Researcher: The target is an HTH psq-type domain-containing protein from Bifidobacterium, possibly just one domain of it.

Target sequence: MTIDKKVDCIKLAKAVVRQTRNDVLISKTQMTDIAVRCNRNRTTVSRALDTEDMTLSMWFASVSESEIDPLQLINEKIQEQSALADA

The binder is a nanobody, with this starting sequence: EVQLLESGGGEVQPGGSLRLSCAASGFTNSSTPMSWYRQAPGKQREWVSTIYSGGKTEYAESVKGRFTISRDNAKNTLYLQMSSLRAEDTAVYYCATSGVIEDDGGPYVKEYWGQGTLVTVKP

Predicted starting complex, target first:
């Protein structure tokens, strides 16, 4: 699968991080555990999730600690954003 | 708003099989775990099974080996295949999931439940 050039990549990244934030909340994953995994301050991780903008290392730590399937999450958001771009 | 609707309940003989379905609407991703619970008359609701992101499954000991949980992400539908049914499996079966509600005080997790579908295993 590729990301169609019509897709707004800013919106795609925000959608991925927003879903990650929701999954972290649902799984009750502790921000301190994520922060340790990516060598960051807890508040930096929390802020990144809230503002829908995070580094790849923070994102990998978030999905790993929450036992989220990262490939499935990305694939679903690419498909959603592709559908919105076609409309 | 997340909505869940169970179906497929009915009467069966001991040893019989049924497949329950739960149609979900109001969300479109498979990263949220989905579960089945059941409540027999006069008893507390009990957990039956959960399917997680990526397909990992867990079962209550009382149904392990007899029930199979699955999910069709394209149809947004959760299933419970029940086999070797026993009288003690008689209950109202509920599907359940969680979602995040955006509120002025910040996000919070809400649990959503279906209305239930009755399974009766004749003695």
């Amino acid at each position: 699968m590729t990301i169609d050039k019509k897709v707004d990549c800013i919106k795609l990244a925000k959608a991925v991080v927003r879903q990650t934030r929701n999954d972290v909340l649902i799984s009750k994953t502790q921000m301190t555990d994520i922060a340790v995994r990516c060598n960051r301050n807890r508040t930096t991780v929390s802020r990144a999730l809230d503002t829908e903008d995070m580094t790849l290392s923070m994102w990998f730590a978030s999905v790993s600690e929450s036992e989220i399937d990262p490939l499935q999450l990305i694939n679903e958001k690419i498909q959603e954003q592709s559908a919105l771009a076609d409309a | 708003e997340v909505q869940l609707l169970e179906s497929g309940g009915g009467e069966v003989q001991p040893g019989g099989s049924l497949r329950l379905s739960c149609a979900a609407s109001g969300f479109t991703n498979s990263s949220t775990p989905m579960s089945w619970y059941r409540q027999a008359p006069g008893k507390q609701r009990e957990w039956v099974s959960t399917i997680y992101s990526g397909g990992k499954t867990e079962y209550a000991e009382s149904v392990k080996g007899r029930f199979t949980i699955s999910r069709d992400n394209a149809k947004n539908t959760l299933y419970l295949q029940m086999s070797s049914l026993r009288a003690e499996d008689t209950a109202v079966y509920y599907c359940a999931t969680s979602g995040v509600i955006e509120d002025d005080g910040g996000p919070y997790v809400k649990e959503y439940w279906g209305q239930g579908t009755l399974v009766t295993v004749k003695p």

Where does it sit?

Modeller: On a mostly helical surface, formed by target residues from R18 to I26 and from Q72 to E80, plus loop residues E67, I68 and D69. Numbering runs sequentially along each chain, with no antibody scheme. None of these binders has been made or tested; structures and outcomes alike are predictions.

Researcher: Is the binder's N29→Q variant an improvement over the start?

Modeller: No, it's a predicted step backward. In CDR1, N29 lies against target Q19 and hydrogen-bonds to it. Glutamine carries the same amide one carbon farther out, which may spoil that fit, though the variant has no reliable pose to inspect.

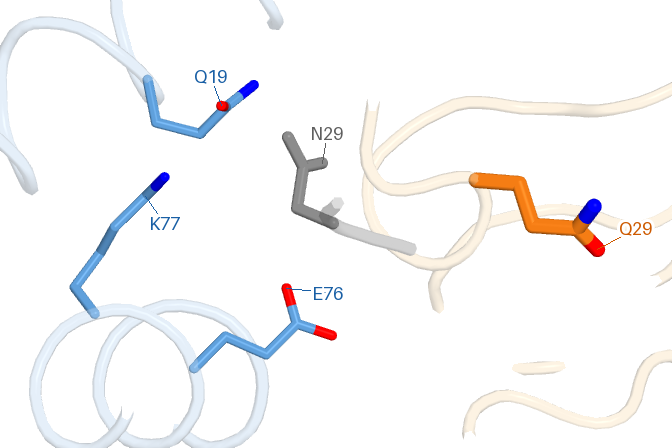
N29→Q overlaid on the earlier pose, with the old side chain gray, the new one orange, and target Q19, E76 and K77 blue. These views use one predicted model apiece and draw its polar contacts as dashes; the text follows the consensus of the predictions, so the two can differ.

Researcher: Would S53→P be worth keeping?

Modeller: No, predicted binding declines sharply. S53 in CDR2 hydrogen-bonds to the backbone of target D69. Proline removes the hydroxyl and constrains the loop, and either could explain why no convincing complex emerges.

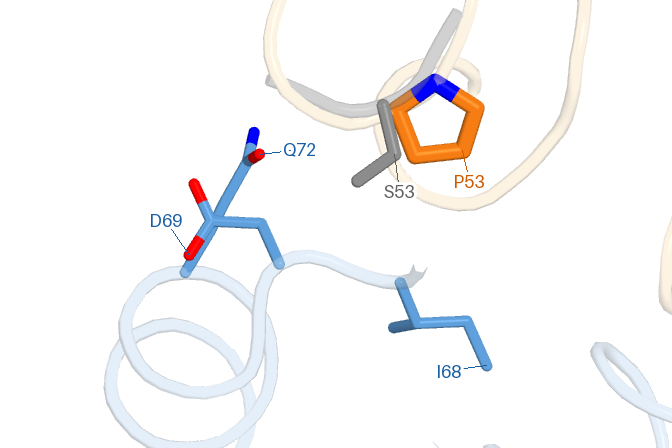
S53→P overlaid on the earlier pose, near target I68, D69 and Q72.

Researcher: Does V100→L tighten or loosen the modelled complex?

Modeller: It loosens it. V100 in CDR3 nestles against target N22, L25 and I26. Leucine is also hydrophobic, yet leaves the pose uncertain, suggesting that size and shape matter on this patch.

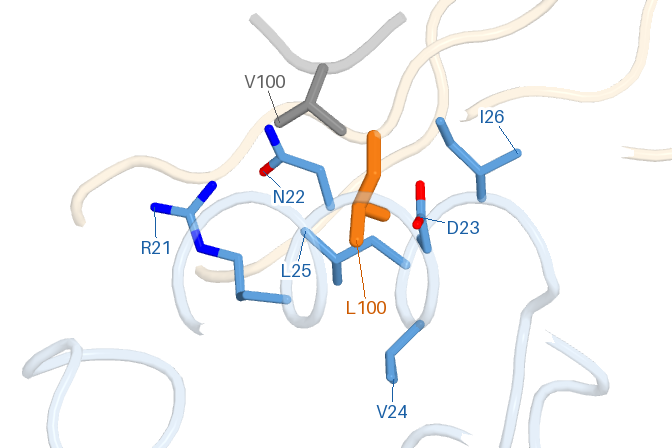
V100→L overlaid on the earlier pose, near target N22, L25 and I26.

Researcher: Judge S30→G: does binding drop?

Modeller: No, it's predicted to hold steady. The binder's S30 hydrogen-bonds to target Q72 and E76, while glycine only grazes them, so those bonds seem to add little here. The start remains the best design so far.

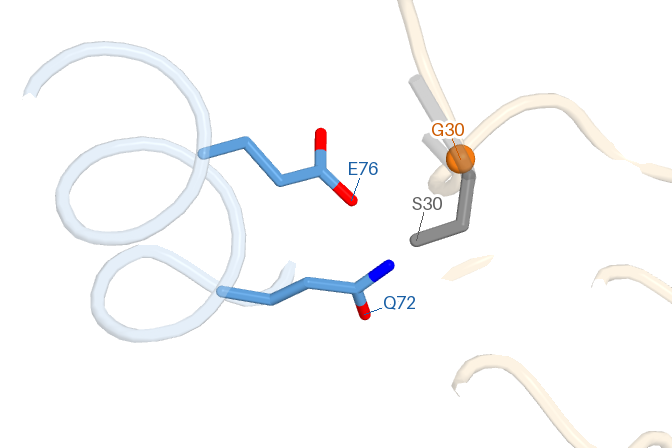
S30→G beside target Q72 and E76.

Researcher: Does G54→K improve binding, or is it a liability?

Modeller: It's a large predicted liability. G54 in CDR2 just brushes target D69. Lysine might seem a good partner for that acid, but the variant can't be placed reliably. Perhaps the loop needs glycine's small size or backbone freedom.

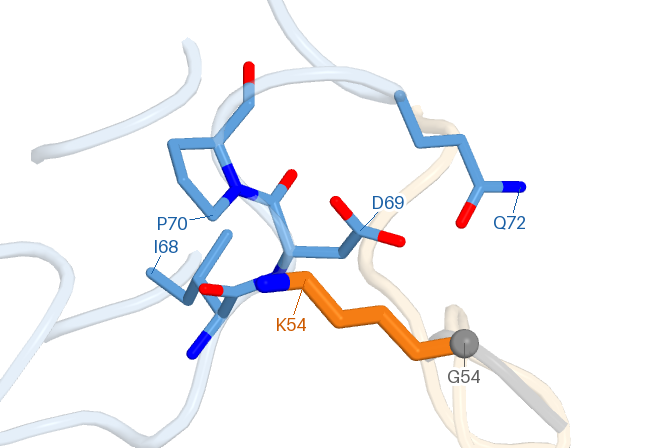
G54→K overlaid on the earlier pose, near target I68, D69 and Q72.

Researcher: True or false: P33→Y weakens the binder.

Modeller: True, it's predicted to be weaker. P33 in CDR1 rests on target I26, and with tyrosine the binding position is unclear. The compact proline ring may fit better or help shape the loop.

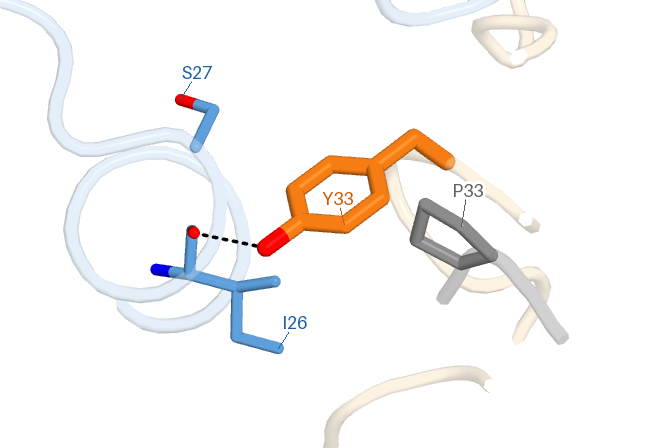
P33→Y beside target I26 and S27.

Researcher: Are N29→S, S30→K and D104→Y together an improvement?

Modeller: Yes, a predicted improvement, and all are carried forward. The binder's S29 still lies against target Q19, but its hydrogen bond goes to E76. K30 rests on target Q72, giving up serine's hydrogen bonds. Position 104 in CDR3 makes no lasting contact before or after. Elsewhere, binder S53 gains packing against I68 and a hydrogen bond to Q72. That closer fit may help, but no single mutation can be credited.

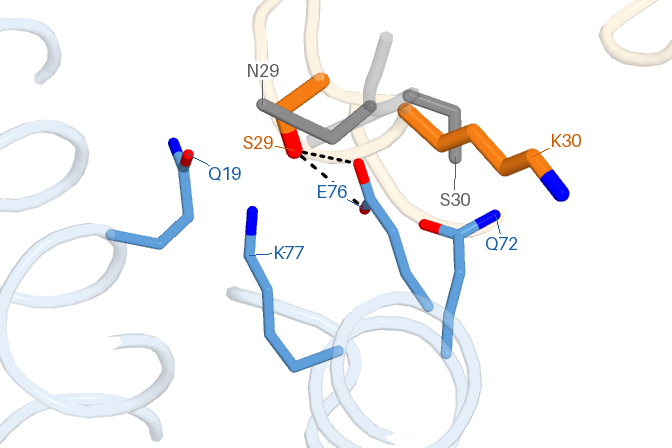
N29→S and S30→K beside target Q19, Q72 and E76.

Researcher: Would adding K30→L, T32→H and P107→L be worthwhile?

Modeller: No, computed binding declines. The binder's L30 stays against target Q72 and adds a backbone hydrogen bond to E76. H32 bonds to target Q19 and leans on I26, both of which threonine only skims. In CDR3, L107 covers target R21 and L25 as proline does. Binder S31 gains a bond to Q19, while S53 loses its bond to Q72. These mixed changes don't clearly explain the decline.

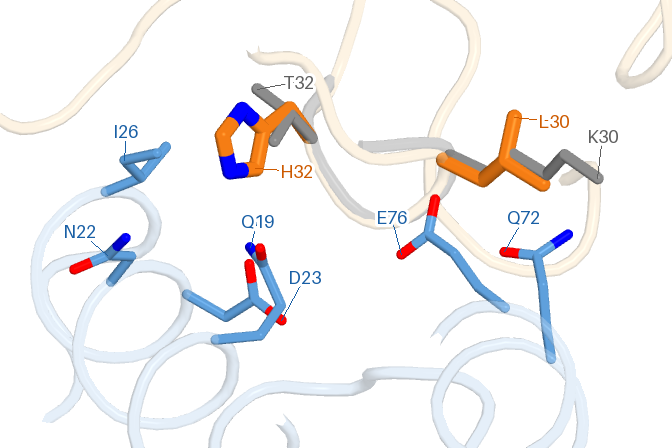
T32→H and K30→L beside target Q19, I26, Q72 and E76.

Researcher: Does E102→D tighten or loosen the complex?

Modeller: It greatly loosens the modelled complex. E102 in CDR3 forms salt bridges with target R18 and R21. Aspartate keeps the charge but gives no dependable pose, so glutamate's extra carbon is probably needed to reach the arginines.

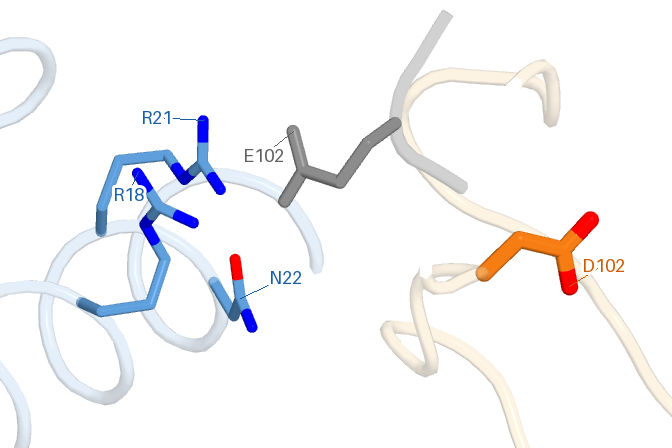
E102→D overlaid on the earlier pose, near target R18 and R21.

Researcher: Judge S29→E, P107→M and V109→P together: does binding drop?

Modeller: Yes, predicted binding drops steeply. Beforehand, binder S29 bonds to target E76, P107 covers R21 and L25, and V109 touches L25 and I26. Afterward, the pose is unresolved. Glutamate could repel E76, and moving a proline could reshape CDR3, but the effects can't be separated.

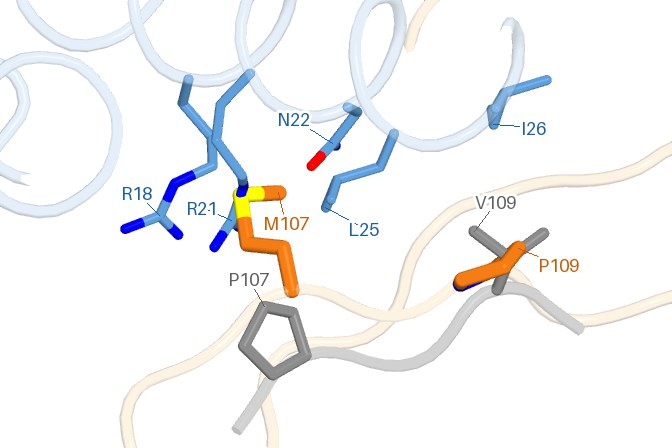
V109→P and P107→M overlaid on the earlier pose, near target R21, L25 and I26.

Researcher: Is T32→L a help or a liability?

Modeller: A serious liability in the prediction. The binder's T32 only skims target Q19, D23 and I26, and leucine likewise grazes D23 and I26. The losses lie elsewhere: binder S31 drops its hydrogen bond to D23, and S53 its contacts with I68 and Q72. Even a lightly engaged residue may help position others.

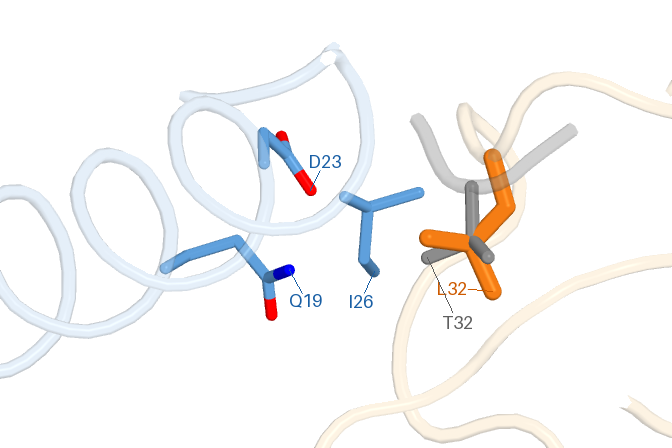
T32→L beside target Q19, D23 and I26.

Researcher: True or false: S31→K makes a weaker binder.

Modeller: True, it's expected to be much weaker. The binder's S31 hydrogen-bonds to target D23 and sits against I68. Lysine's charge complements D23, but no trustworthy pose results, plausibly because it is too long for the space.

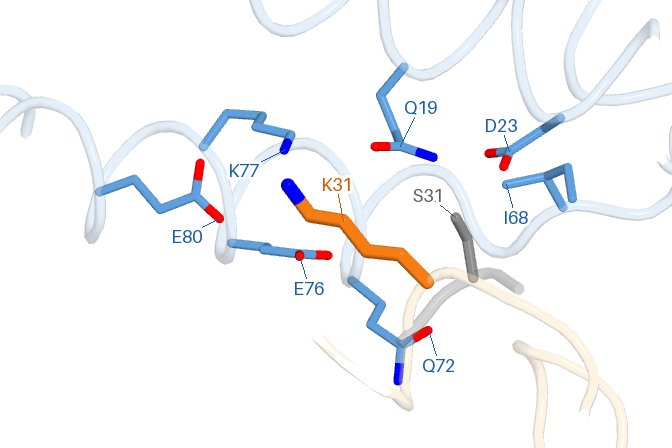
S31→K overlaid on the earlier pose, near target Q19, D23 and I68.

Researcher: Is T28→I an improvement over the best design so far?

Modeller: Yes, a predicted improvement, and it's kept. In CDR1, T28 only brushes target E76, and isoleucine has no persistent contact. However, binder F27 now rests on target E80, S31 gains a hydrogen bond to Q19, and G54 makes a backbone hydrogen bond to Q72. The benefit looks indirect, perhaps through how the loop settles.

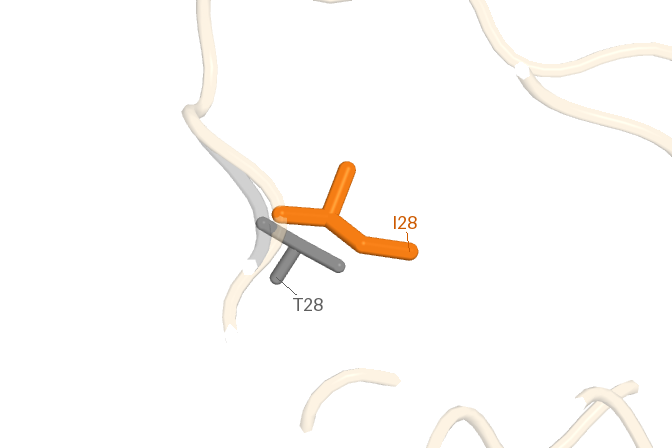
T28→I, with no target residue close enough to draw.

Researcher: If S29→M were adopted, would it be worth keeping?

Modeller: No, modelled binding declines severely. The binder's S29 fits against target Q19 and bonds to E76. Methionine is longer, lacks the hydroxyl and leaves the placement in doubt. Together with the glutamine variant, this suggests that a short side chain suits the position.

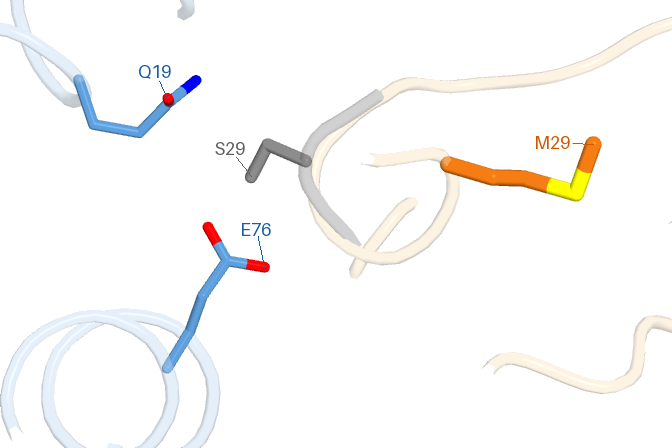
S29→M overlaid on the earlier pose, near target Q19 and E76.

Researcher: Does S31→T tighten or loosen the complex?

Modeller: Neither; predicted binding is about the same, so serine stays. Threonine keeps the bond to target D23 and the contact with I68, and also touches L73. It loses the bond to target Q19, while binder S29 gains one. A small hydroxyl-bearing residue seems sufficient.

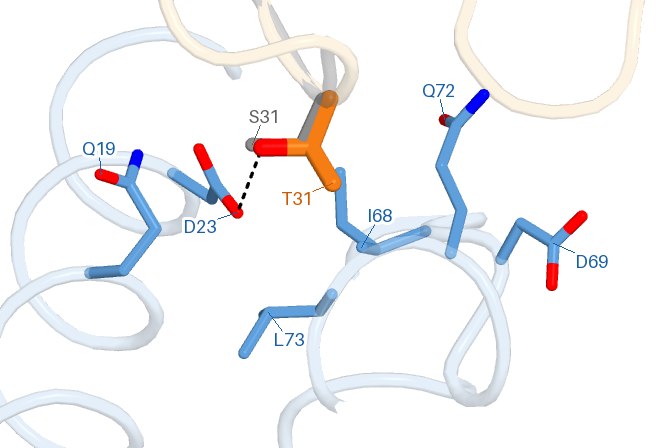
S31→T beside target Q19, D23, I68 and L73.

Researcher: Judge K30→S: does binding drop?

Modeller: No, predicted binding climbs, and this return to the starting residue is kept. Like lysine in the preceding best design, serine rests on target Q72 and makes a backbone hydrogen bond to E76, but it adds a side-chain bond to E76. That may help, although glycine's earlier neutral result suggests that shedding lysine's bulk could matter too.

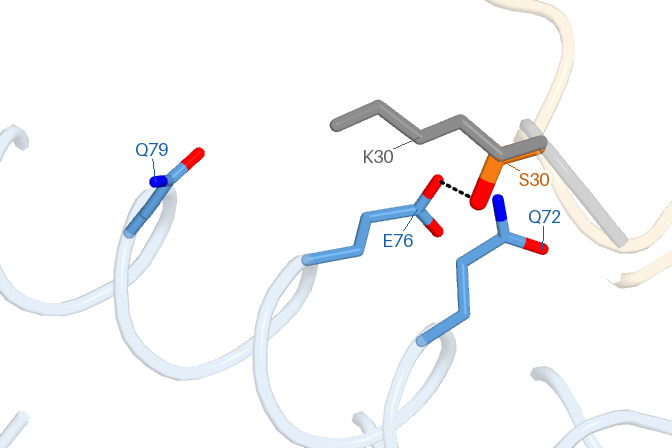
K30→S beside target Q72, E76 and Q79.

Researcher: Does S30→D improve binding, or is it a liability?

Modeller: It's a major predicted liability. The binder's S30 bonds to target E76, whereas the aspartate variant has no credible pose. A negative charge beside that glutamate probably causes repulsion.

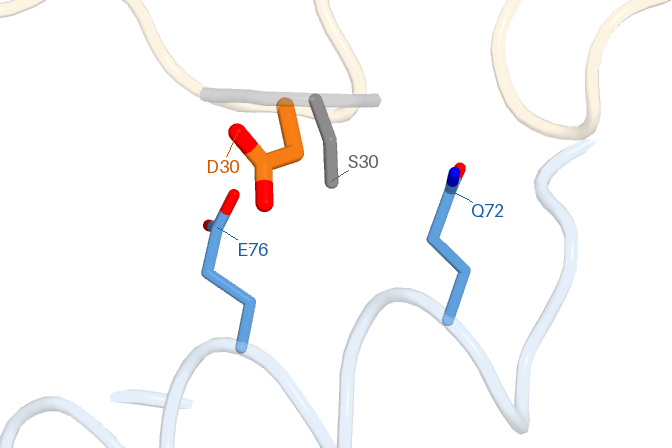
S30→D overlaid on the earlier pose, near target Q72 and E76.

Researcher: Which design ranks best overall?

Modeller: The one carrying T28→I, N29→S and D104→Y, with serine restored at position 30. It's predicted to bind far better than the start, and its interface is modelled with confidence.

Its sequence: EVQLLESGGGEVQPGGSLRLSCAASGFISSSTPMSWYRQAPGKQREWVSTIYSGGKTEYAESVKGRFTISRDNAKNTLYLQMSSLRAEDTAVYYCATSGVIEDYGGPYVKEYWGQGTLVTVKP

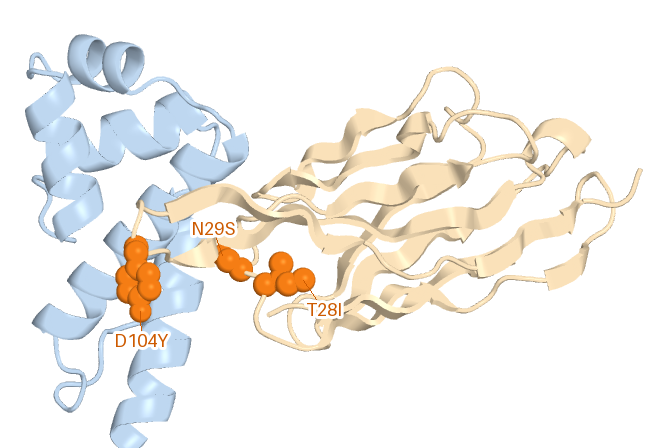
The whole final complex, with the target pale blue, the binder pale orange and the side chains that differ from the start as orange spheres.

Researcher: What does this target want from a binder?

Modeller: In CDR3, the predictions favor compact side chains around target L25 and I26, supplied by S98, V100, P107 and V109, and glutamate at 102 to reach target R18 and R21. In CDR1, they favor small polar residues at 29 to 31, facing target Q19, D23, Q72 and E76, with glycine tolerated at 30 and threonine at 31. Isoleucine at 28 seems to help indirectly, with binder F27 against target E80. In CDR2, they favor S53 and G54 beside target I68, D69 and Q72.

They disfavor long side chains at binder positions 29 to 31, an acid at 30, leucine at 32 or 100, tyrosine at 33, proline at 53, lysine at 54 and a shorter acid at 102. On this surface, matching charge or hydrophobicity appears to help only when the side chain also fits.